Editing a nanobody against an archaeal K Homology protein

The target is a K Homology domain-containing protein from Archaea.

Target sequence: MAVLNLQTIRYINLLDNTARVKTRKCFLYNNAIIFAVPQHMMMKAIGPNARNIRIIQEKLGKKIRIIREADGIEDAERFVKDITSPVSFKSLEIKEGMFILSSGGIQSKAALMGRNKRRLEELRQITKDTFAMDLKIF

Starting nanobody, numbered sequentially along its chain: QLQLVESGGGLVQAGGSLRLSCTASGSTYLMGWFRQGPGKEREFVAVINRSGDKTYYVDSVKGRFTISRDNAKNTLYLQMNSLKSEDTAVYYCAAISASDLNYSYWGKGTRVTVSS

Computed backbone of the complex, before any changes:
Amino acid sequence: MAVLNLQTIRYINLLDNTARVKTRKCFLYNNAIIFAVPQHMMMKAIGPNARNIRIIQEKLGKKIRIIREADGIEDAERFVKDITSPVSFKSLEIKEGMFILSSGGIQSKAALMGRNKRRLEELRQITKDTFAMDLKIF
Amino acid sequence: QLQLVESGGGLVQAGGSLRLSCTASGSTYLMGWFRQGPGKEREFVAVINRSGDKTYYVDSVKGRFTISRDNAKNTLYLQMNSLKSEDTAVYYCAAISASDLNYSYWGKGTRVTVSS
């Protein structure tokens, strides 16, 4: 079992204290802190009119997103699409033990890669942590 | 901006049935029902995803309530059977917009009163 770092523990605890939603699934992507929660907890975590998100953002000075947690590896395409939104991609396939993300175009690929491949590296870490699988973008 | 309008609330005797509806002004990613009883905090009742194949219910309503949706009409339903006095509450429709996954919208609520 991976040990959560102190910063991630702080974020998880703030969500719990603010919205009464517990999750261990918290990661950084595209300058936002993303919490992945069970489907039935999403609206509670967000709060009416995004109240809970606003409270957490004020306390941390960082952008917050709530997404639905992955429901196994068969749900990976939906999970990754939620992470990269609003940037879309064509498909996510598994080949030779690796995720192959087809961007569908030059602009989409550039957006998914990010400057100095920052977004790609963040996404690779998320898929390794979530599914024990690396990822490439084409 | 997504608008949600609930309907179908009313007075019903214990053991009876009632069907709530909620019409959304646009496409939603996730829809659900919450309720607030007298002097209580708002609590989760049921949720359904966009395709309708993943539902979840609070334990106290399992087997009695059924959540469903009609995406062609942007309408959410809650069929409530075997109603109990503890089901008395204002029932709120809630949704996450398809255009902004970090924002939830809530209706004004519809009152359900279950008499013994």

All structures and binding effects here are computed rather than measured, and may be mistaken.

Binder D53 has no lasting contact with the target. Does D to S at position 53 weaken or strengthen the binder's grip?

Prediction: Neither, the grip is essentially unchanged. Serine finds no partner either, which probably explains why losing the charge matters so little. The starting design stays.

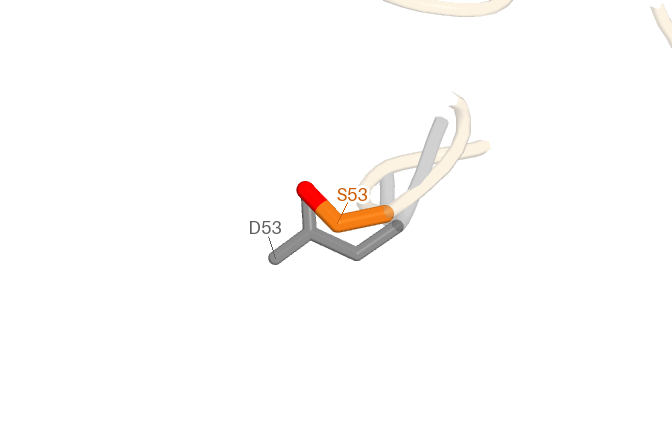
D to S at position 53, with the old side chain gray and the new one orange; target residues, blue in close-ups, are too distant to appear. Here and below, any dashes link polar atoms that lie close in one sampled model; the discussion ignores those that don't recur across predictions.

Binder R50 also lacks a steady partner on the target. What would you expect R to S at position 50 to do to binding, if anything?

Prediction: Probably strengthen it, and the edit is kept. The small, neutral serine makes no steady contact either, so the contacts do not explain the gain.

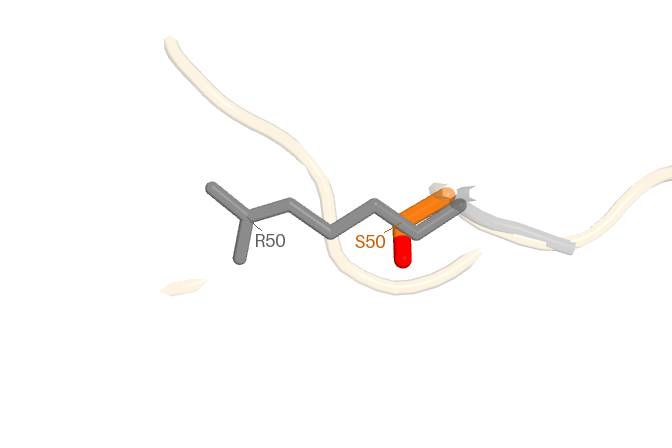
R to S at position 50, with no target residue near enough to draw.

Binder L30 rests against target Q39, M42 and M43, on a helical stretch. If we introduce L to P at position 30, should the binder improve?

Prediction: No, expect a steep decline. The mutant has no reliable placement on the target. Proline shortens the side chain and restricts the backbone, which this version of the binder may accommodate poorly. L30 stays.

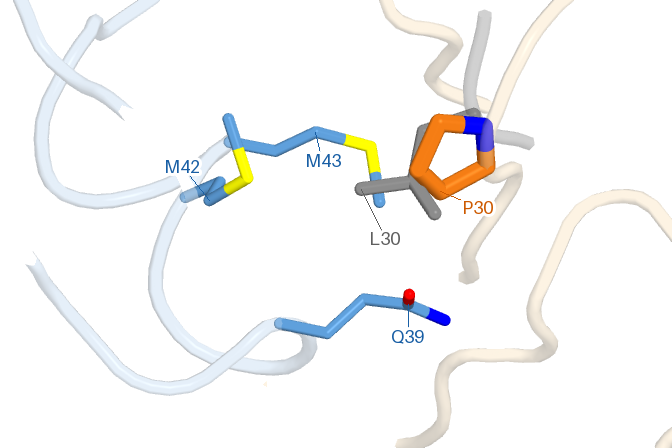
L to P at position 30, beside target Q39, M42 and M43.

Binder I96 sits against a hydrophobic patch formed by target M42, M43 and I46. Does I to L at position 96 weaken or strengthen the association?

Prediction: It strengthens it, giving a new best design so far. L96 touches the two methionines but not I46. Elsewhere, binder F34 and R42 gain contacts with target K44, and binder E41 packs against target R20, while some contacts go, including the hydrogen bond from binder Y29 to target D82. Moving the side chain's branch point may let the interface settle differently.

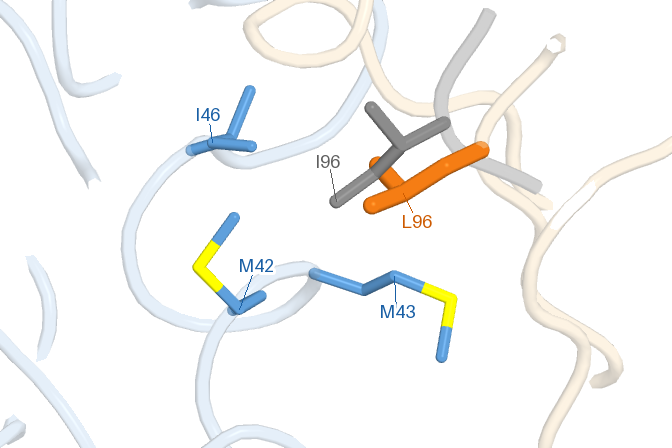
I to L at position 96, beside target M42, M43 and I46.

Binder L30 now touches target Q39 and M43, while binder S51 and S99 have no steady partners. Do L to P at position 30, S to A at position 51 and S to K at position 99 together loosen or tighten the grip?

Prediction: They loosen it greatly, and none is kept. No dependable pose emerges. Proline is a suspect, given its earlier result, but the other edits may contribute.

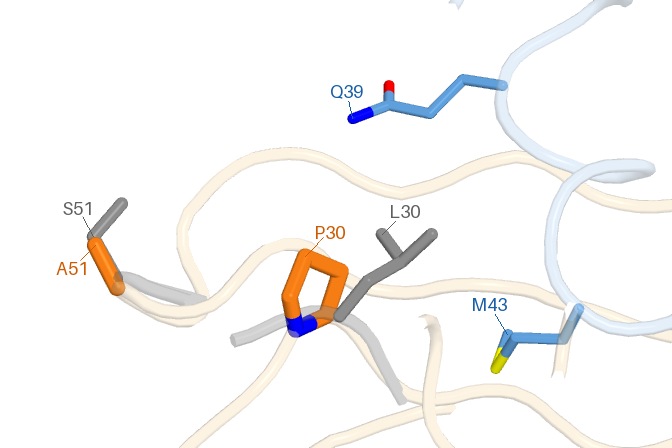
L to P at position 30 and S to A at position 51, overlaid on the earlier pose near target Q39 and M43.

Binder S104 touches target M43 and I46 and hydrogen bonds to the target backbone at M43, G47 and N49. Binder L96 meets both methionines, and S99 has no steady contact. What would you expect from L to I at position 96, S to Y at position 99 and S to D at position 104?

Prediction: Probably much weaker binding, so the set is dropped. The binder cannot be placed with confidence. Undoing the helpful leucine and bringing a negative charge near backbone carbonyls could both be costly.

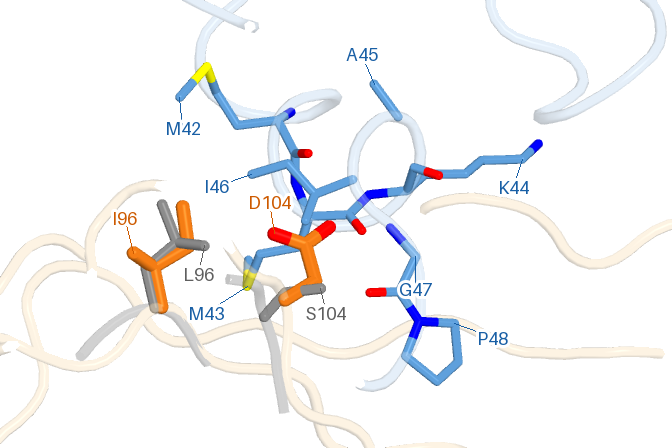
S to D at position 104 and L to I at position 96, overlaid on the earlier pose along target M42 through P48.

Binder Y103 lies against target N49 and A50 and hydrogen bonds to that asparagine. Should we expect Y to R at position 103 to improve the binder?

Prediction: No, expect a large decline, with no trustworthy pose. The flexible, charged arginine probably cannot replace the ring's contacts in this arrangement. Y103 stays.

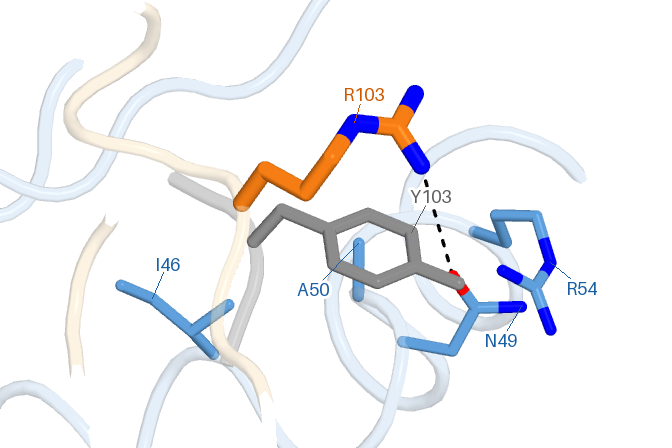
Y to R at position 103, near target I46, N49, A50 and R54.

Binder A94 packs against target M43, which binder A95 only grazes. Does the mutant with A to M at position 94 and A to L at position 95 associate more weakly or more strongly?

Prediction: Far more weakly, and both alanines stay. No convincing complex is found. The larger side chains may crowd the interface or the nanobody's own core, though their effects cannot be separated.

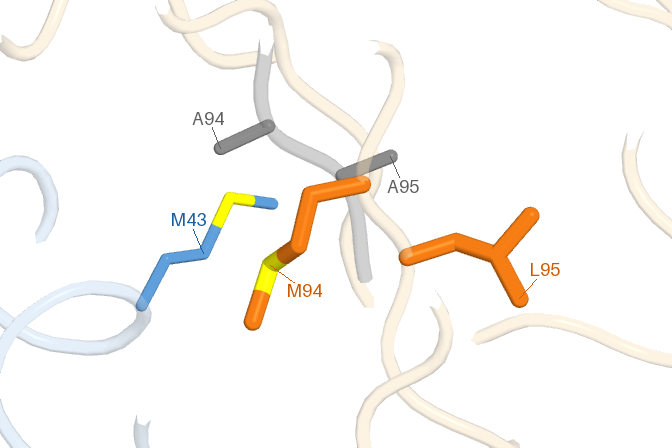
A to M at position 94 and A to L at position 95, beside target M43.

Return to binder S104, with its hydrogen bonds to the backbone of target M43, G47 and N49. Does S to D at position 104, by itself, weaken or strengthen the grip?

Prediction: It weakens it, and is not kept. The binder takes a different pose, where D104 touches target N5 and L6 and hydrogen bonds to the backbone of L6 and Q7. This suggests that the original site, with its methionine, isoleucine and carbonyls, suits a carboxylate poorly.

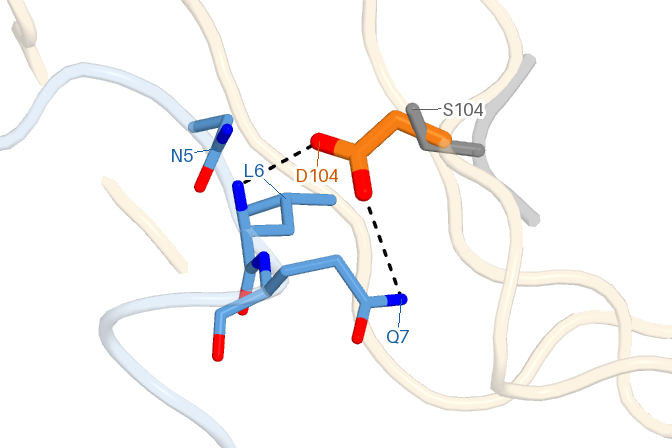
S to D at position 104, with the old binder overlaid on the new pose near target N5, L6 and Q7.

Binder V47 contacts target H40, and binder A94 contacts target M43. What, if anything, do V to L at position 47 and A to W at position 94 do to binding?

Prediction: Probably weaken it severely, so neither is kept. The pose becomes uncertain. Both mutants that enlarge position 94 fare badly, hinting at limited room, although each carries a second edit.

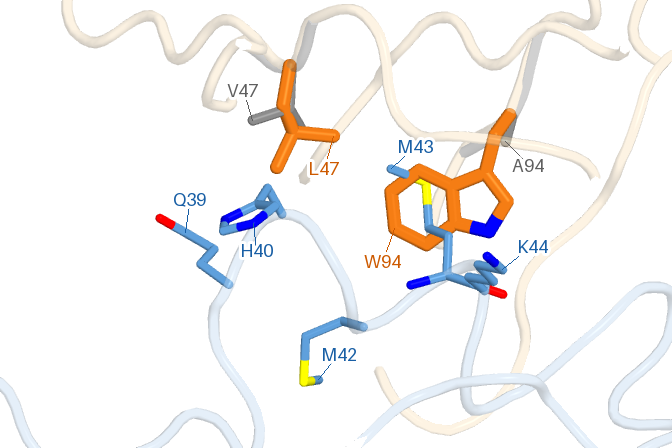
V to L at position 47 and A to W at position 94, overlaid on the earlier pose around target H40 and M43.

Binder L96 nestles against target M42 and M43. If we introduce L to F at position 96, should the binder improve?

Prediction: No, expect a sharp decline, without a reliable pose. Isoleucine, leucine and phenylalanine are all hydrophobic, so shape probably decides, with the rigid ring too bulky. L96 stays.

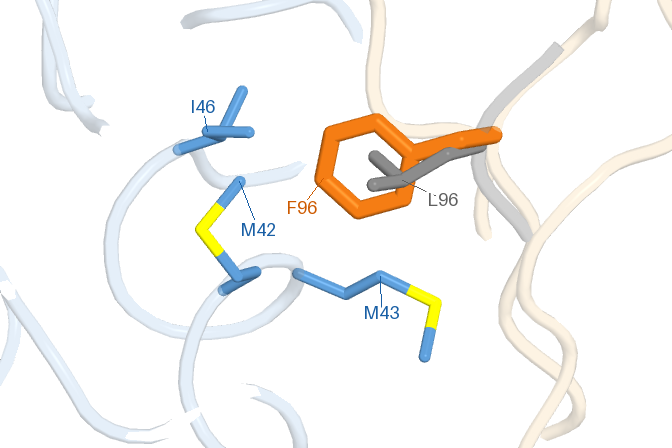
L to F at position 96, overlaid on the earlier pose beside target M42, M43 and I46.

Binder S50 and S99 have no steady partners, while S104 bonds to the target backbone. Do S to W at position 50, S to G at position 99 and S to L at position 104 weaken or strengthen the association?

Prediction: They weaken it greatly, and all are discarded. No clear placement emerges. Tryptophan's bulk, glycine's flexibility or the lost hydroxyl at 104 could each be responsible.

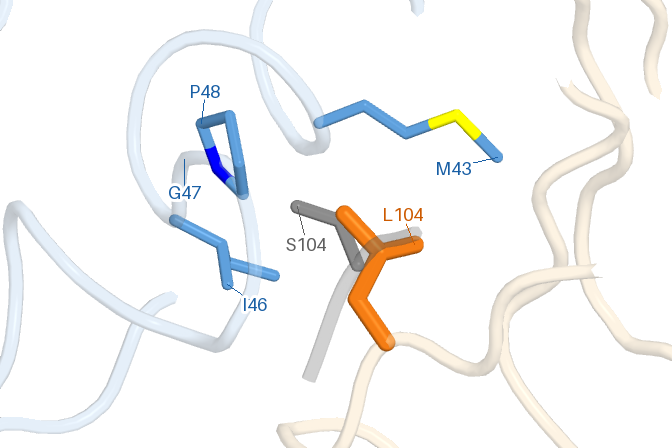
S to L at position 104, near target M43, I46, G47 and P48.

Binder M31 only brushes target M43. Can you tell whether M to Y at position 31 loosens or tightens the grip?

Prediction: It loosens it drastically, leaving no dependable pose, and M31 stays. So faint a contact explains little; perhaps tyrosine disturbs the nanobody's internal packing.

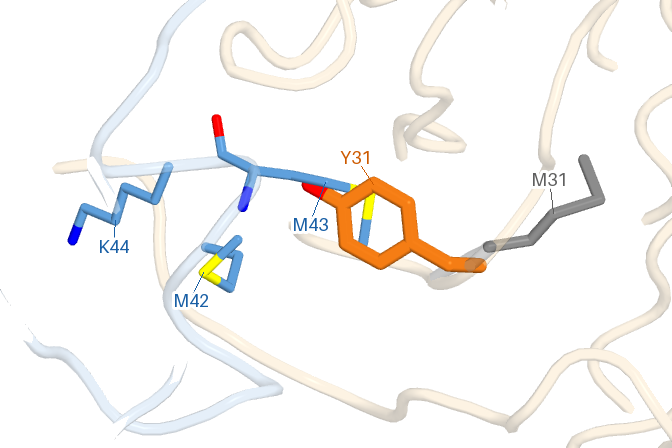
M to Y at position 31, overlaid on the earlier pose near target M42, M43 and K44.

Binder L30 touches target Q39 and M43, binder Y103 meets target N49 and A50, and binder S104 holds the target backbone. What would you expect from combining L to P at position 30, Y to R at position 103 and S to L at position 104?

Prediction: Probably stronger binding, making this the best design so far. The pose shifts. P30 retains the contacts with target Q39 and M43, R103 has no steady partner, and L104 packs against target M43 and I46. Binder Y29 gains a hydrogen bond to target R68, while binder E41 loses its salt bridge to target R20. Each edit has appeared in a much poorer mutant, so context matters. Hydrophobic packing at 104 may support a pose that no longer needs Y103, but no single edit can take the credit.

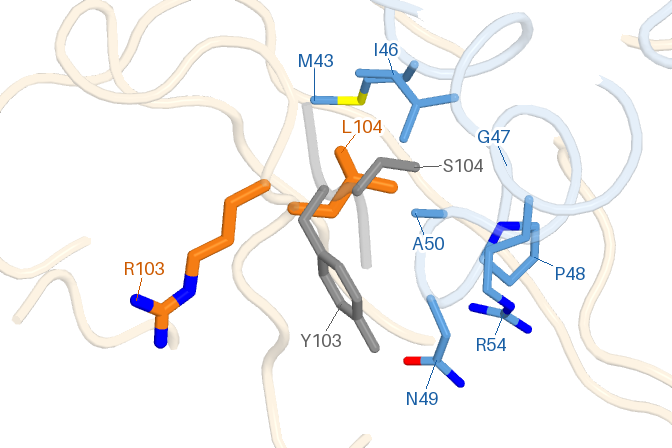
S to L at position 104 and Y to R at position 103, near target M43, I46, N49 and A50.

Binder P30 touches target Q39 and M43, and the binder's own N49 also touches Q39. Should P to L at position 30 with N to D at position 49 improve the binder?

Prediction: Yes, expect an improvement, and both edits carry forward. L30 adds a contact with target M42, while D49 only skims target Q39 and R68. Binder Y29 leaves target Q39 and R68 for M42 and D82, hydrogen bonding to the latter. Fuller methionine packing may help, as may a negative charge near R68; the two are not tested apart.

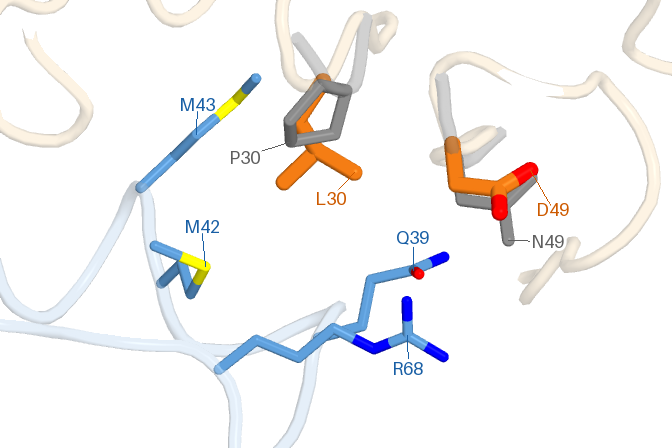
P to L at position 30 and N to D at position 49, with the old binder overlaid on the new pose near target Q39, M42, M43 and R68.

Binder Y29 now lies against target M42 and D82 and hydrogen bonds to R78 and D82, while binder I48 scarcely reaches target Q39. Do Y to K at position 29 and I to Y at position 48 weaken or strengthen the association?

Prediction: They weaken it greatly, and neither is kept. The mutant lacks a credible pose. Lysine probably cannot stand in for both ring and hydroxyl, and tyrosine at 48 may strain the fold.

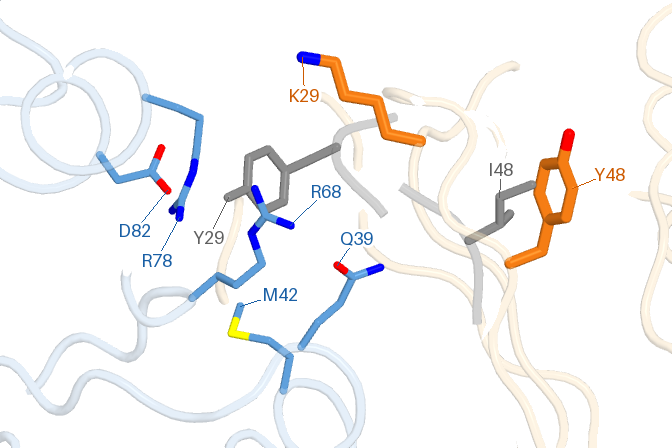
Y to K at position 29 and I to Y at position 48, near target Q39, M42, R68, R78 and D82.

The best design overall carries S50, D49, L96, R103 and L104. It is predicted to bind far better than the start, with a confidently modelled interface.

Final sequence: QLQLVESGGGLVQAGGSLRLSCTASGSTYLMGWFRQGPGKEREFVAVIDSSGDKTYYVDSVKGRFTISRDNAKNTLYLQMNSLKSEDTAVYYCAALSASDLNRLYWGKGTRVTVSS

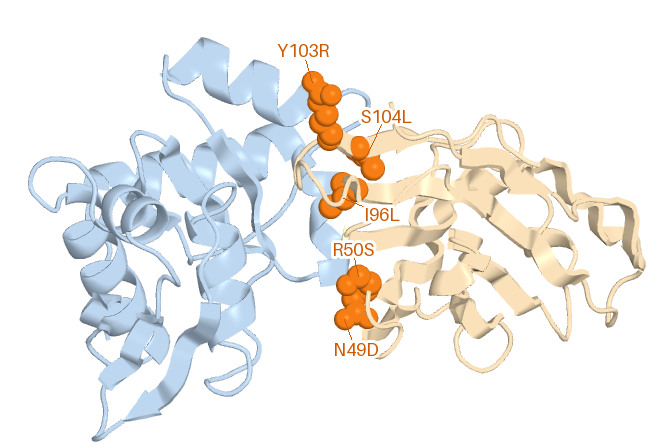
The final complex, with the target pale blue, the binder pale orange and side chains that differ from the start as orange spheres.

What, then, does this target want? The predictions favor hydrophobic cover for target M42, M43 and I46, supplied by binder leucines at 30, 96 and 104, with F34 and a small A94 alongside. Leucine at 96 helps as a single edit, whereas leucine at 104 succeeds only in combination. Around that core, binder F44, V47 and Y56 pack against target H40, binder Y29 hydrogen bonds to target R78 and D82, binder K54 pairs with target D71, and binder N102 bonds to the backbone of target I66.

The predictions disfavor aspartate at binder position 104, phenylalanine at 96, tyrosine at 31 and, less certainly, bulk at 94. Proline at 30 and arginine at 103 are each costly alone but tolerated together with L104, so an edit is best judged with its neighbors and its pose.